# Swaps in a nanobody against an Escherichia DUF1311 domain-containing protein

The target, a DUF1311 domain-containing protein from Escherichia (possibly one domain of it): MKQIIEKALTVLLMIYAGSAAAEGKVNDLCHIGNRVDKLEITNYPQGYTSPVSIDEGRLNEIYKYKVEITDLDDKESKKIVELLQMDYAEQEENVTNLRWRVNITSYQNKKCDIYFDGFGLCGKINGENVCFRHNEMIRWIESHISVFLHSVNE

The starting nanobody, numbered sequentially along its chain, as is the target: QVQLQESGGGLVQAGGSLRLSCTTSGFTSNIYSMSWFRQAPGEEREFVGAINLSSGRTDYADSVKGRFTISRDNAKNTFYLQMNSLKTEDTAVYYCAALEVDRGPGGRIIATIYWGQGTQVTVSS

Here is the predicted structure of the unmutated complex.
Amino acid sequence: MKQIIEKALTVLLMIYAGSAAAEGKVNDLCHIGNRVDKLEITNYPQGYTSPVSIDEGRLNEIYKYKVEITDLDDKESKKIVELLQMDYAEQEENVTNLRWRVNITSYQNKKCDIYFDGFGLCGKINGENVCFRHNEMIRWIESHISVFLHSVNE
Amino acid sequence: QVQLQESGGGLVQAGGSLRLSCTTSGFTSNIYSMSWFRQAPGEEREFVGAINLSSGRTDYADSVKGRFTISRDNAKNTFYLQMNSLKTEDTAVYYCAALEVDRGPGGRIIATIYWGQGTQVTVSS
């Protein structure tokens, strides 16, 4: 709780100090064009514990789910690019306790790695520490991708 | 690689019936489930129903329960959506999807989602 409040204060100070250049759309850091070739989602669910902080390396070692989508049509590509228009703000603190990775590869072989903490409040975009105003991508994953996985564990 | 193609869409009057087919090629034994989704103009793609290929169990969205039935031809890589008592609200592009699952060490799940190209269903009053 204190850490969440401190992150919120950090974002507010950046906005107040006129650090508008440290804000933008996620795709300003991703550079994904009009066509997505592959989407890969890695997840260590919020209900699982970890005795140590979960950075990028650890998430990729301990994940429980990895989902790949390679048959994206034009409608799905446009949706992914639209999700990349969500707002971010850069921050100085290293984001830890990552639970999600979204890796996007364009047809021109441009790549974007996006990591989220368990609540989707903060994460990393291509190695840059960021926080999000609204996490449209986690919502989309929960409603469109995670529906496939709910029955597999039963 | 798995490829999916829907067919059987068309124009039908309300109260009528249609049967959609989803034909697969490159099908592997790792396919865990087959699903139907639909998308109306300006709407998000929504879940319609699914069948687990090991158990044969089906699950449906509340909006279609009792009217739609998913089935599979055991001898073929084809599955079906039987749509009865169609309503104008059922007008959409219908997509099939396949979930391929590989289980890794430690119980991890590695999955691939394959989408079809969609078939238009139009229900007129």

All structures and effects of sequence changes described here are computed predictions, not measurements.

## T to I at position 112

What happens when a threonine in the nanobody's CDR3 loop becomes isoleucine?

Predicted binding is improved, and this mutant becomes the reference, the design on which further swaps are made and judged. T112 only grazes target E68, whereas I112 packs against it, and neighbouring I113 gains a backbone hydrogen bond to target T70. Isoleucine probably covers the glutamate's hydrocarbon stem better.

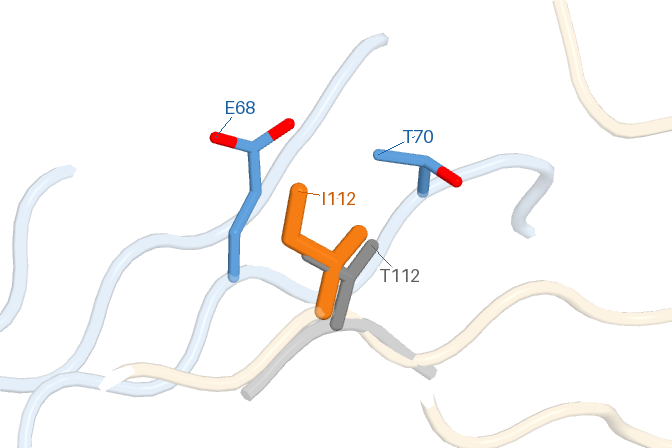
T to I at position 112, with the old side chain gray, the new one orange, and target E68 and T70 blue. The close-ups each come from a single predicted structure, whose polar contacts are dashed; some don't hold up in repeat predictions, and the text doesn't count them.

## E to L at position 100, I to S at 110, I to T at 112

How does CDR3 fare with an acid replaced by leucine and two isoleucines made smaller and polar?

Predicted binding is essentially unchanged, so the reference stays. Position 100 still has no stable partner, S110 skims target Y63 and K66 as isoleucine does, and T112 here rests against target E68. Binder R108 shifts a hydrogen bond from target Y63's side chain to its backbone and stops packing against K64. The other swaps may offset the return to threonine.

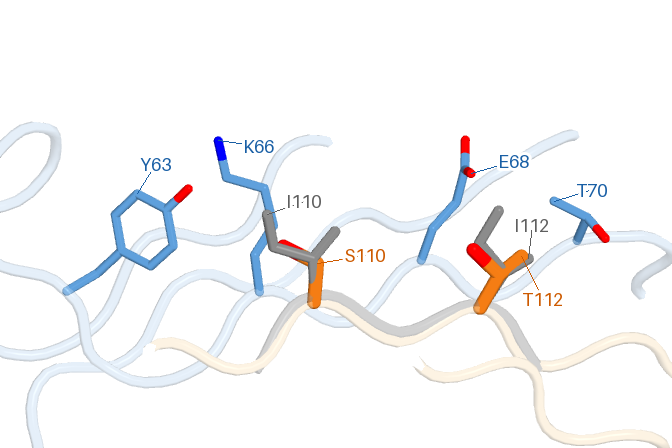
I to T at position 112 and I to S at 110, with target Y63, K66, E68 and T70.

## Y to H at position 114

What does a smaller, more polar ring do at the end of CDR3?

The modelled interaction gets weaker, and Y114 stays. Either ring only brushes target T70 and D71, but binder I113 loses its backbone hydrogen bond to T70. Tyrosine may help by holding the adjacent backbone in place.

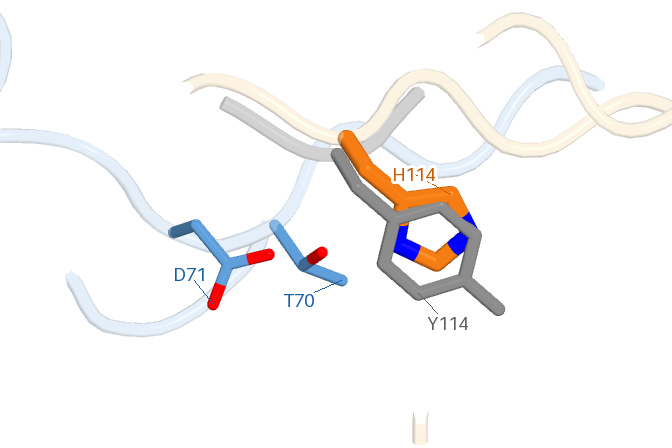
Y to H at position 114, beside target T70 and D71.

## A to V at position 97

Suppose the alanine at the base of CDR3 grows into valine?

Predicted binding stays about level, and the swap is not kept. Both side chains lie against target F148, while the backbone bond from binder I113 to target T70 disappears. There seems to be room for valine, but no net benefit.

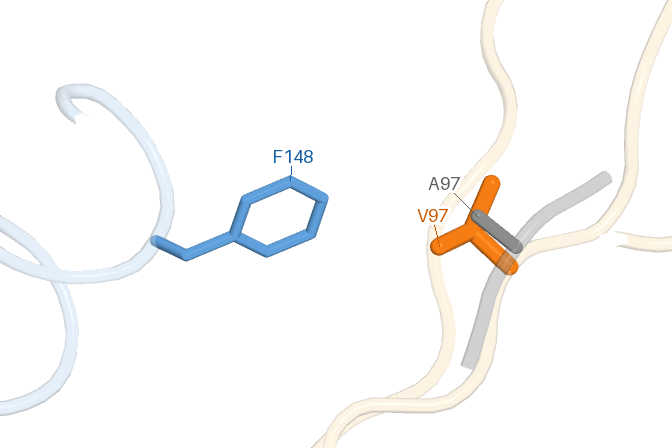
A to V at position 97, beside target F148.

## M to I at position 34, L to I at 99, I to R at 110

What comes of conservative swaps in CDR1 and CDR3, combined with a new positive charge in CDR3?

Predicted binding is sharply reduced, and all three are dropped. In the reference, M34 has no consistent target contact, L99 sits against target F148, and I110 skims target Y63 and K66. The mutant cannot be placed reliably on the target, so contacts cannot show which swap is responsible.

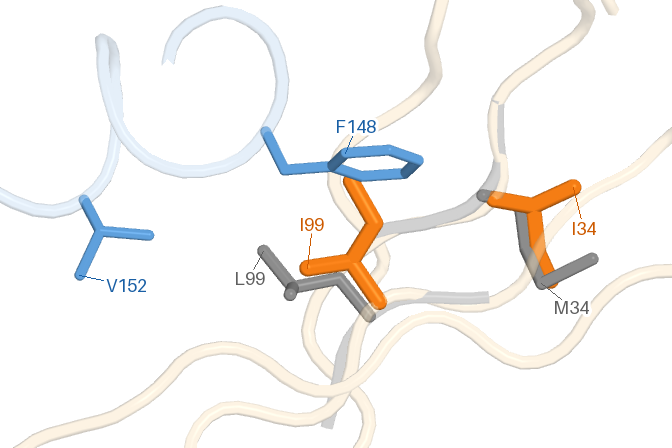
L to I at position 99 and M to I at 34, laid onto the reference pose with target F148 and V152.

## R to L at position 108, I to P at 110, Y to I at 114

How does CDR3 respond to leucine, proline and isoleucine together?

The modelled interaction gets far weaker, and the reference stands. No dependable pose emerges. Reference R108 hydrogen-bonds to target Y63 and the E61 backbone, and lies along Y63 and K64; I110 and Y114 touch the target only lightly. Leucine's side chain cannot make such bonds, and proline may distort the backbone, but the effects cannot be separated.

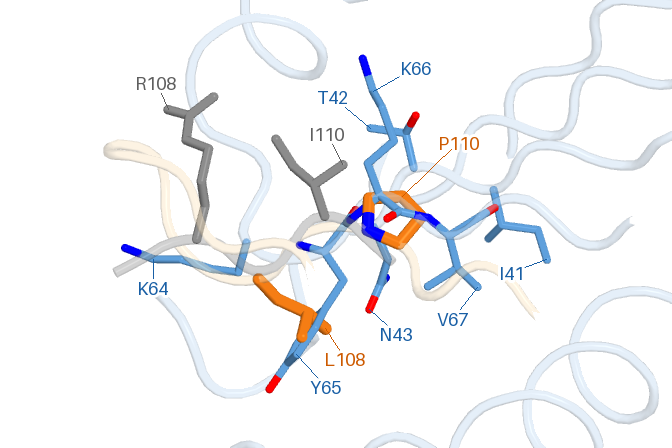
R to L at position 108 and I to P at 110, laid onto the reference pose with target I41 to N43 and K64 to V67.

## A to K at position 111

What if a small CDR3 alanine becomes a long, charged lysine?

The swap is predicted to diminish binding greatly and is discarded. A111 pairs backbone to backbone with target K66 and E68, as strands do in a sheet. The mutant's pose is uncertain, but in the reference arrangement lysine would face a hydrophobic patch around target V67 and L149, where burying a charge is probably costly.

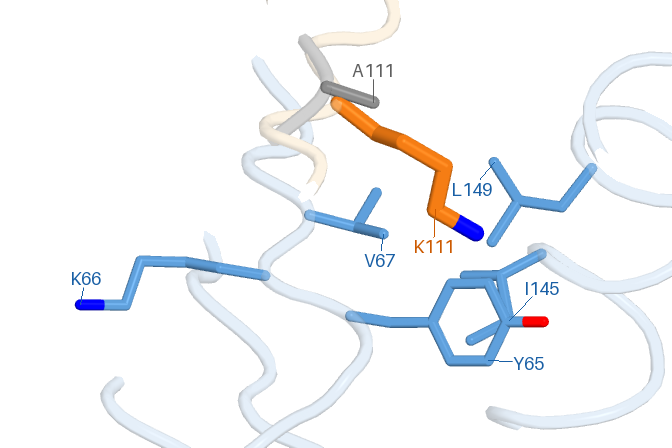
A to K at position 111, laid onto the reference pose with target Y65, K66, V67, I145 and L149.

## A to M at position 111

And if the same alanine becomes a long, uncharged methionine?

The modelled interaction gets stronger, making this mutant the reference. M111 keeps the backbone pairing with target K66 and E68 and adds packing against V67, L149 and V152, although binder A97 loses its contact with target F148. Flexible, nonpolar methionine appears to fill the space between the target's strand and helix, suggesting that lysine's problem is charge more than length.

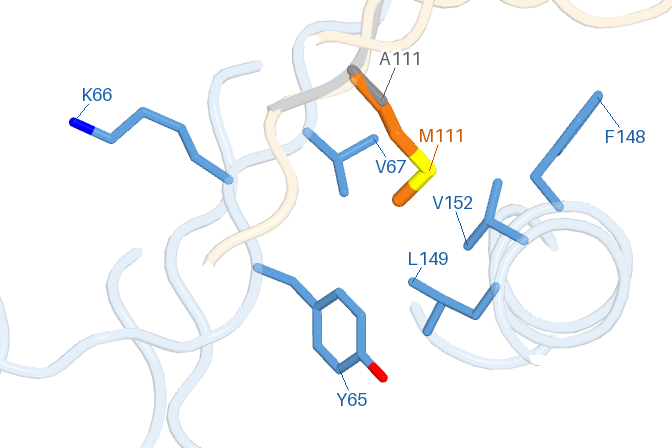
A to M at position 111, among target Y65, K66, V67, F148, L149 and V152.

## I to E at position 110

What does a negative charge do one residue earlier in CDR3?

Predicted binding is greatly reduced, and the reference is retained. I110 lightly touches target Y63 and K66, but the mutant docks differently, with E110 just reaching target S146. Losing such faint contacts hardly explains the drop; glutamate may alter the shape this version of the loop prefers.

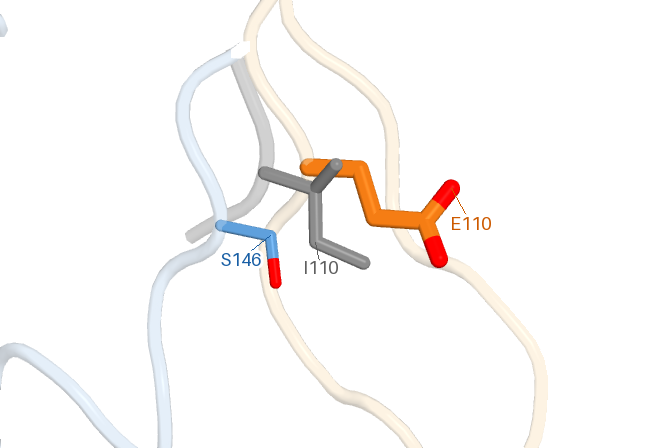
I to E at position 110 near target S146, with the old binder laid onto the new pose.

## I to N at position 112

How does polar asparagine compare with isoleucine at this CDR3 site?

It is predicted to diminish binding, so I112 stays. Isoleucine packs against target E68, while asparagine scarcely meets it. This supports the idea that nonpolar surface is useful here, even beside a charged residue.

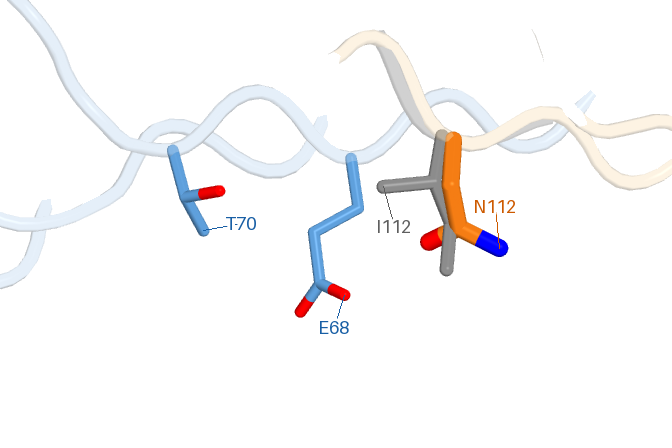
I to N at position 112, beside target E68 and T70.

## S to F at position 29

What follows from putting a large aromatic ring into CDR1?

Predicted binding is effectively unchanged, and the swap is left behind. Neither serine nor phenylalanine makes lasting contact with the target, so the added surface presumably has nothing to act on.

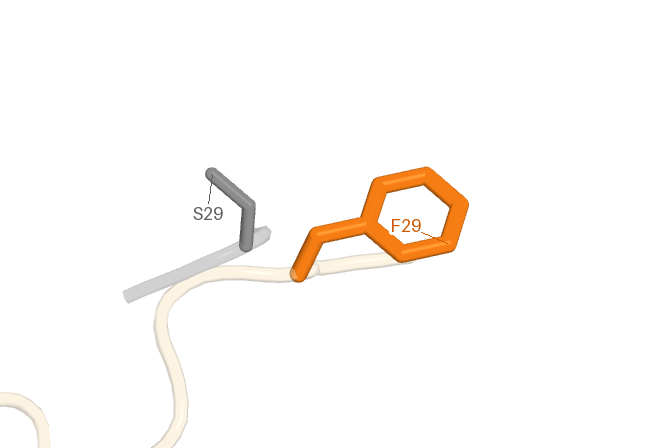
S to F at position 29, with no target residue near enough to draw.

## I to F at position 109

What about the same ring in place of a CDR3 isoleucine?

The modelled interaction gets much weaker, and I109 remains. That isoleucine pairs its backbone with target K64 and K66 and tucks its side chain against Y65 and V152. The mutant has no trustworthy pose; a rigid ring may be too bulky for this space.

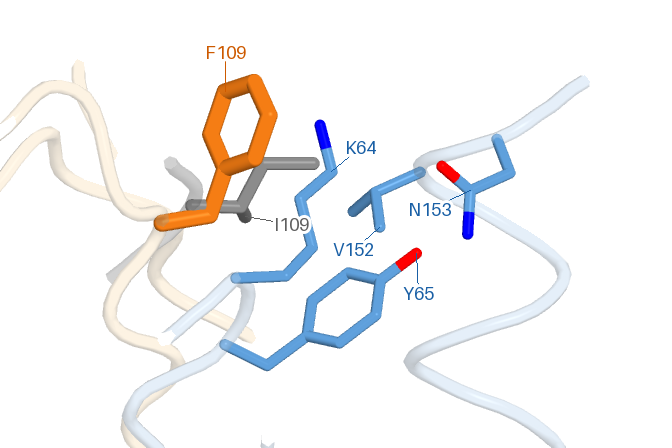
I to F at position 109, laid onto the reference pose with target K64, Y65, V152 and N153.

## S to V at position 35

What is the effect of making the end of CDR1 more hydrophobic?

Predicted binding is reduced, so serine is kept. V35 packs against target F148, which S35 only grazes, and binder M111 gains contact with target Y65. However, framework W115 loses its packing against F148. The new contact may displace a more useful one.

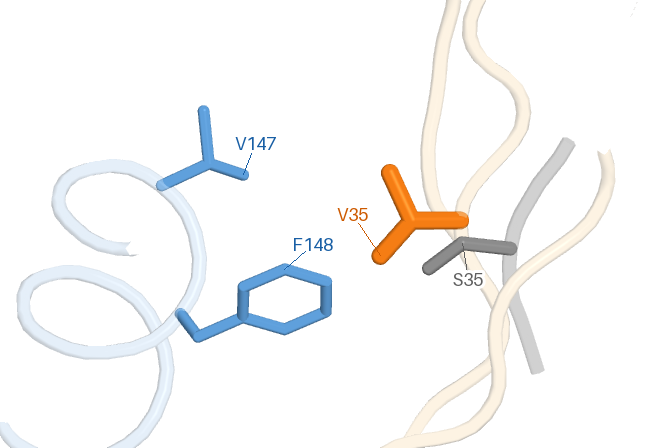
S to V at position 35, beside target V147 and F148.

## S to F at position 29, Y to H at 32, I to E at 110

How does the CDR3 glutamate behave alongside phenylalanine and histidine in CDR1?

Together they are predicted to diminish binding severely, and the reference holds. The nanobody again docks differently. Y32 hydrogen-bonds to the backbone of target S151 and lies against V152, whereas H32 packs against target E68 and bonds to its backbone. E110 brushes target S146, and F29 remains uninvolved. Since E110 alone also changes the pose, it is the likeliest cause.

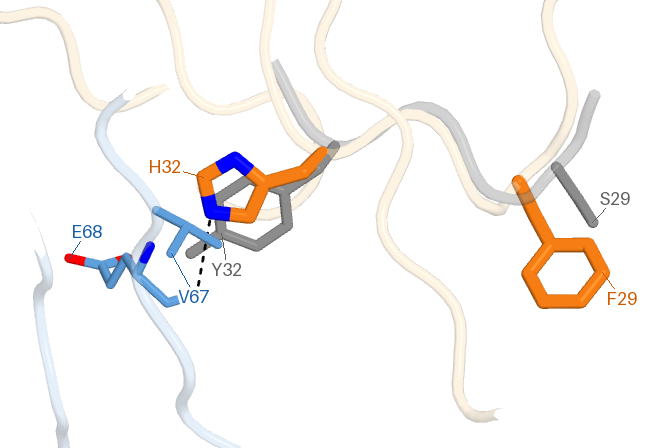
Y to H at position 32 and S to F at 29, with target V67 and E68 and the old binder laid onto the new pose.

## I to N at position 109

What happens if this CDR3 side chain keeps roughly its size but turns polar?

Predicted binding is strongly reduced, and the mutant is set aside. N109 retains the backbone bonds to target K64 and K66 and the packing against Y65, but loses V152. A new backbone bond from binder G106 to target K64, and contact between binder M111 and target Y65, do not compensate. Taken with the phenylalanine result, this suggests that both shape and hydrophobicity matter here.

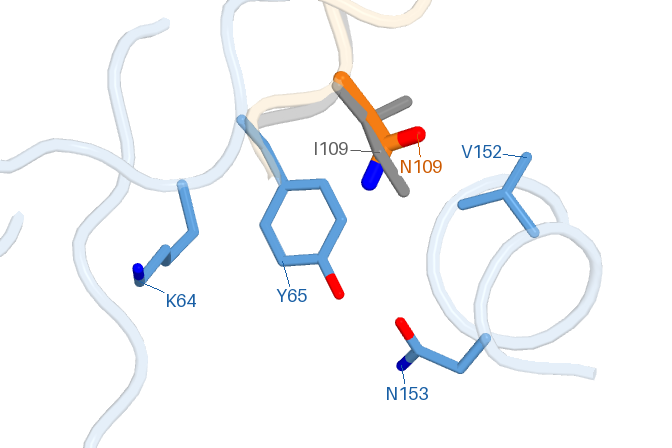
I to N at position 109, among target K64, Y65, V152 and N153.

## R to Y at position 57, R to Y at 108, I to T at 112

Suppose arginines in CDR2 and CDR3 become tyrosines while threonine returns?

The modelled interaction gets far weaker, and none of these is carried forward. In the reference, R57 forms a salt bridge with target E154, R108 bonds to the target's E61 backbone and lies along Y63 and K64, and I112 covers target E68. Tyrosine cannot form that salt bridge, but without a reliable mutant pose the blame cannot be assigned.

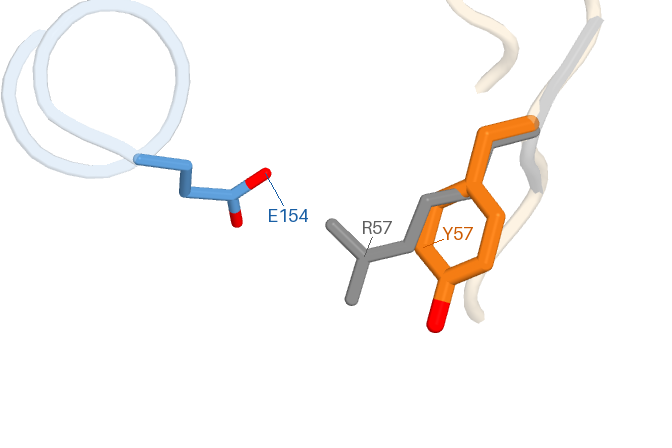
R to Y at position 57, laid onto the reference pose with target E154.

## M to I at position 34, L to I at 99, M to A at 111

What do the two conservative CDR1 and CDR3 swaps do when position 111 reverts to alanine?

Predicted binding is greatly reduced, leaving the reference in place. A111 keeps its backbone pairing but gives up target V67, L149 and V152, which probably explains part of the loss. I34 has no stable target contact and I99 still meets target F148. Binder A97 regains F148, and binder G106 adds a backbone bond to target K64.

The earlier mutant with I34 and I99 differs only in having R110, which implicates that arginine in its uncertain pose.

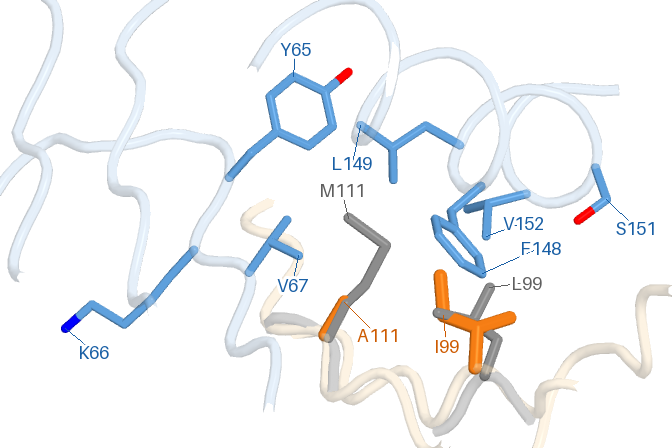
M to A at position 111 and L to I at 99, with target Y65, V67, F148, L149 and V152.

## Y to H at position 32, P to G at 105, I to E at 110

How do the CDR1 histidine and CDR3 glutamate fare when a CDR3 proline becomes glycine?

The combination is predicted to boost binding and becomes the reference. H32 packs against target S151 and V152, without tyrosine's hydrogen bond. E110 hydrogen-bonds to target Y63, which I110 only skims. Position 105 has no stable target contact before or after.

Both earlier E110 mutants retain P105 and dock differently, so glycine's flexibility may let the loop accommodate glutamate. No mutant tests G105 alone, however, and the credit belongs to the combination.

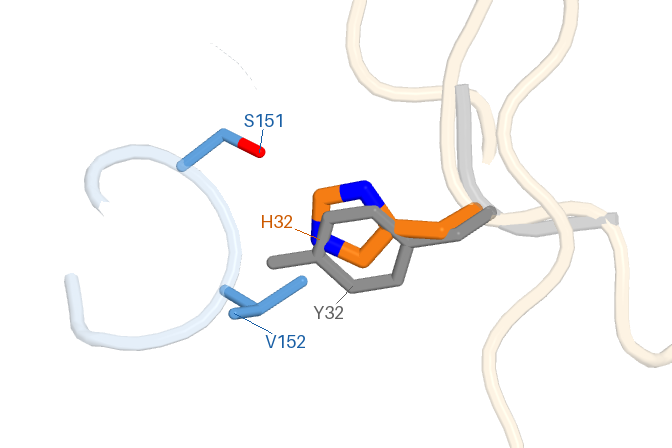
Y to H at position 32, beside target S151 and V152.

## The resulting design

Which design comes out best overall?

The last mutant does, with predicted binding greatly improved over the start and a confidently modelled interface. It carries Y to H at position 32, P to G at 105, I to E at 110, A to M at 111 and T to I at 112.

Its sequence: QVQLQESGGGLVQAGGSLRLSCTTSGFTSNIHSMSWFRQAPGEEREFVGAINLSSGRTDYADSVKGRFTISRDNAKNTFYLQMNSLKTEDTAVYYCAALEVDRGGGGRIEMIIYWGQGTQVTVSS

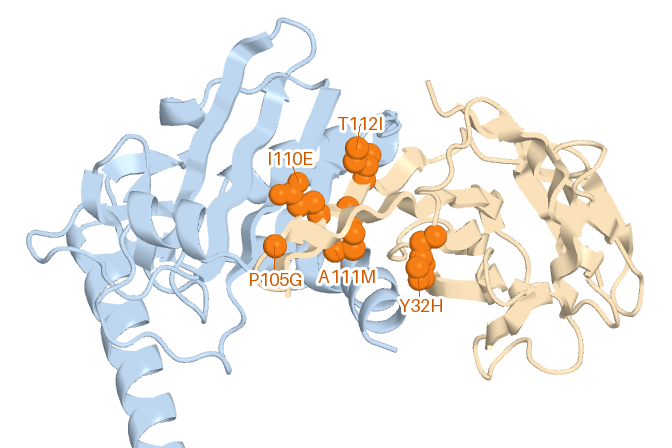
The whole final complex, with the target pale blue, the binder pale orange and the side chains that differ from the start as orange spheres.

## What does this target want from a binder?

The predictions favor a CDR3 that runs along the target's strand, with binder positions 109, 111 and 113 pairing backbone to backbone with target K64, K66, E68 and T70. Nonpolar side chains there bridge the target's strand and helix: I109 meets Y65 and V152, M111 meets Y65, V67, L149 and V152, and I113 meets V67, I69 and F148. Binder F37, L99 and W115 also surround target F148, while H32 and V101 cover target V152.

Around this core, the predictions favor isoleucine at 112 and tyrosine at 114. Polar contacts line the rim, with binder R108 bonding to the target's E61 backbone and framework R45 forming salt bridges with target D73 and E76, though neither arginine is tested alone. Glutamate at 110 is favored only in company with H32 and G105.

The predictions argue against lysine at 111, an aromatic or polar residue at 109, asparagine at 112, histidine at 114 and valine at 35. Added hydrophobic bulk appears to pay where it fills a gap, and to offer nothing where the surface is already covered or out of reach.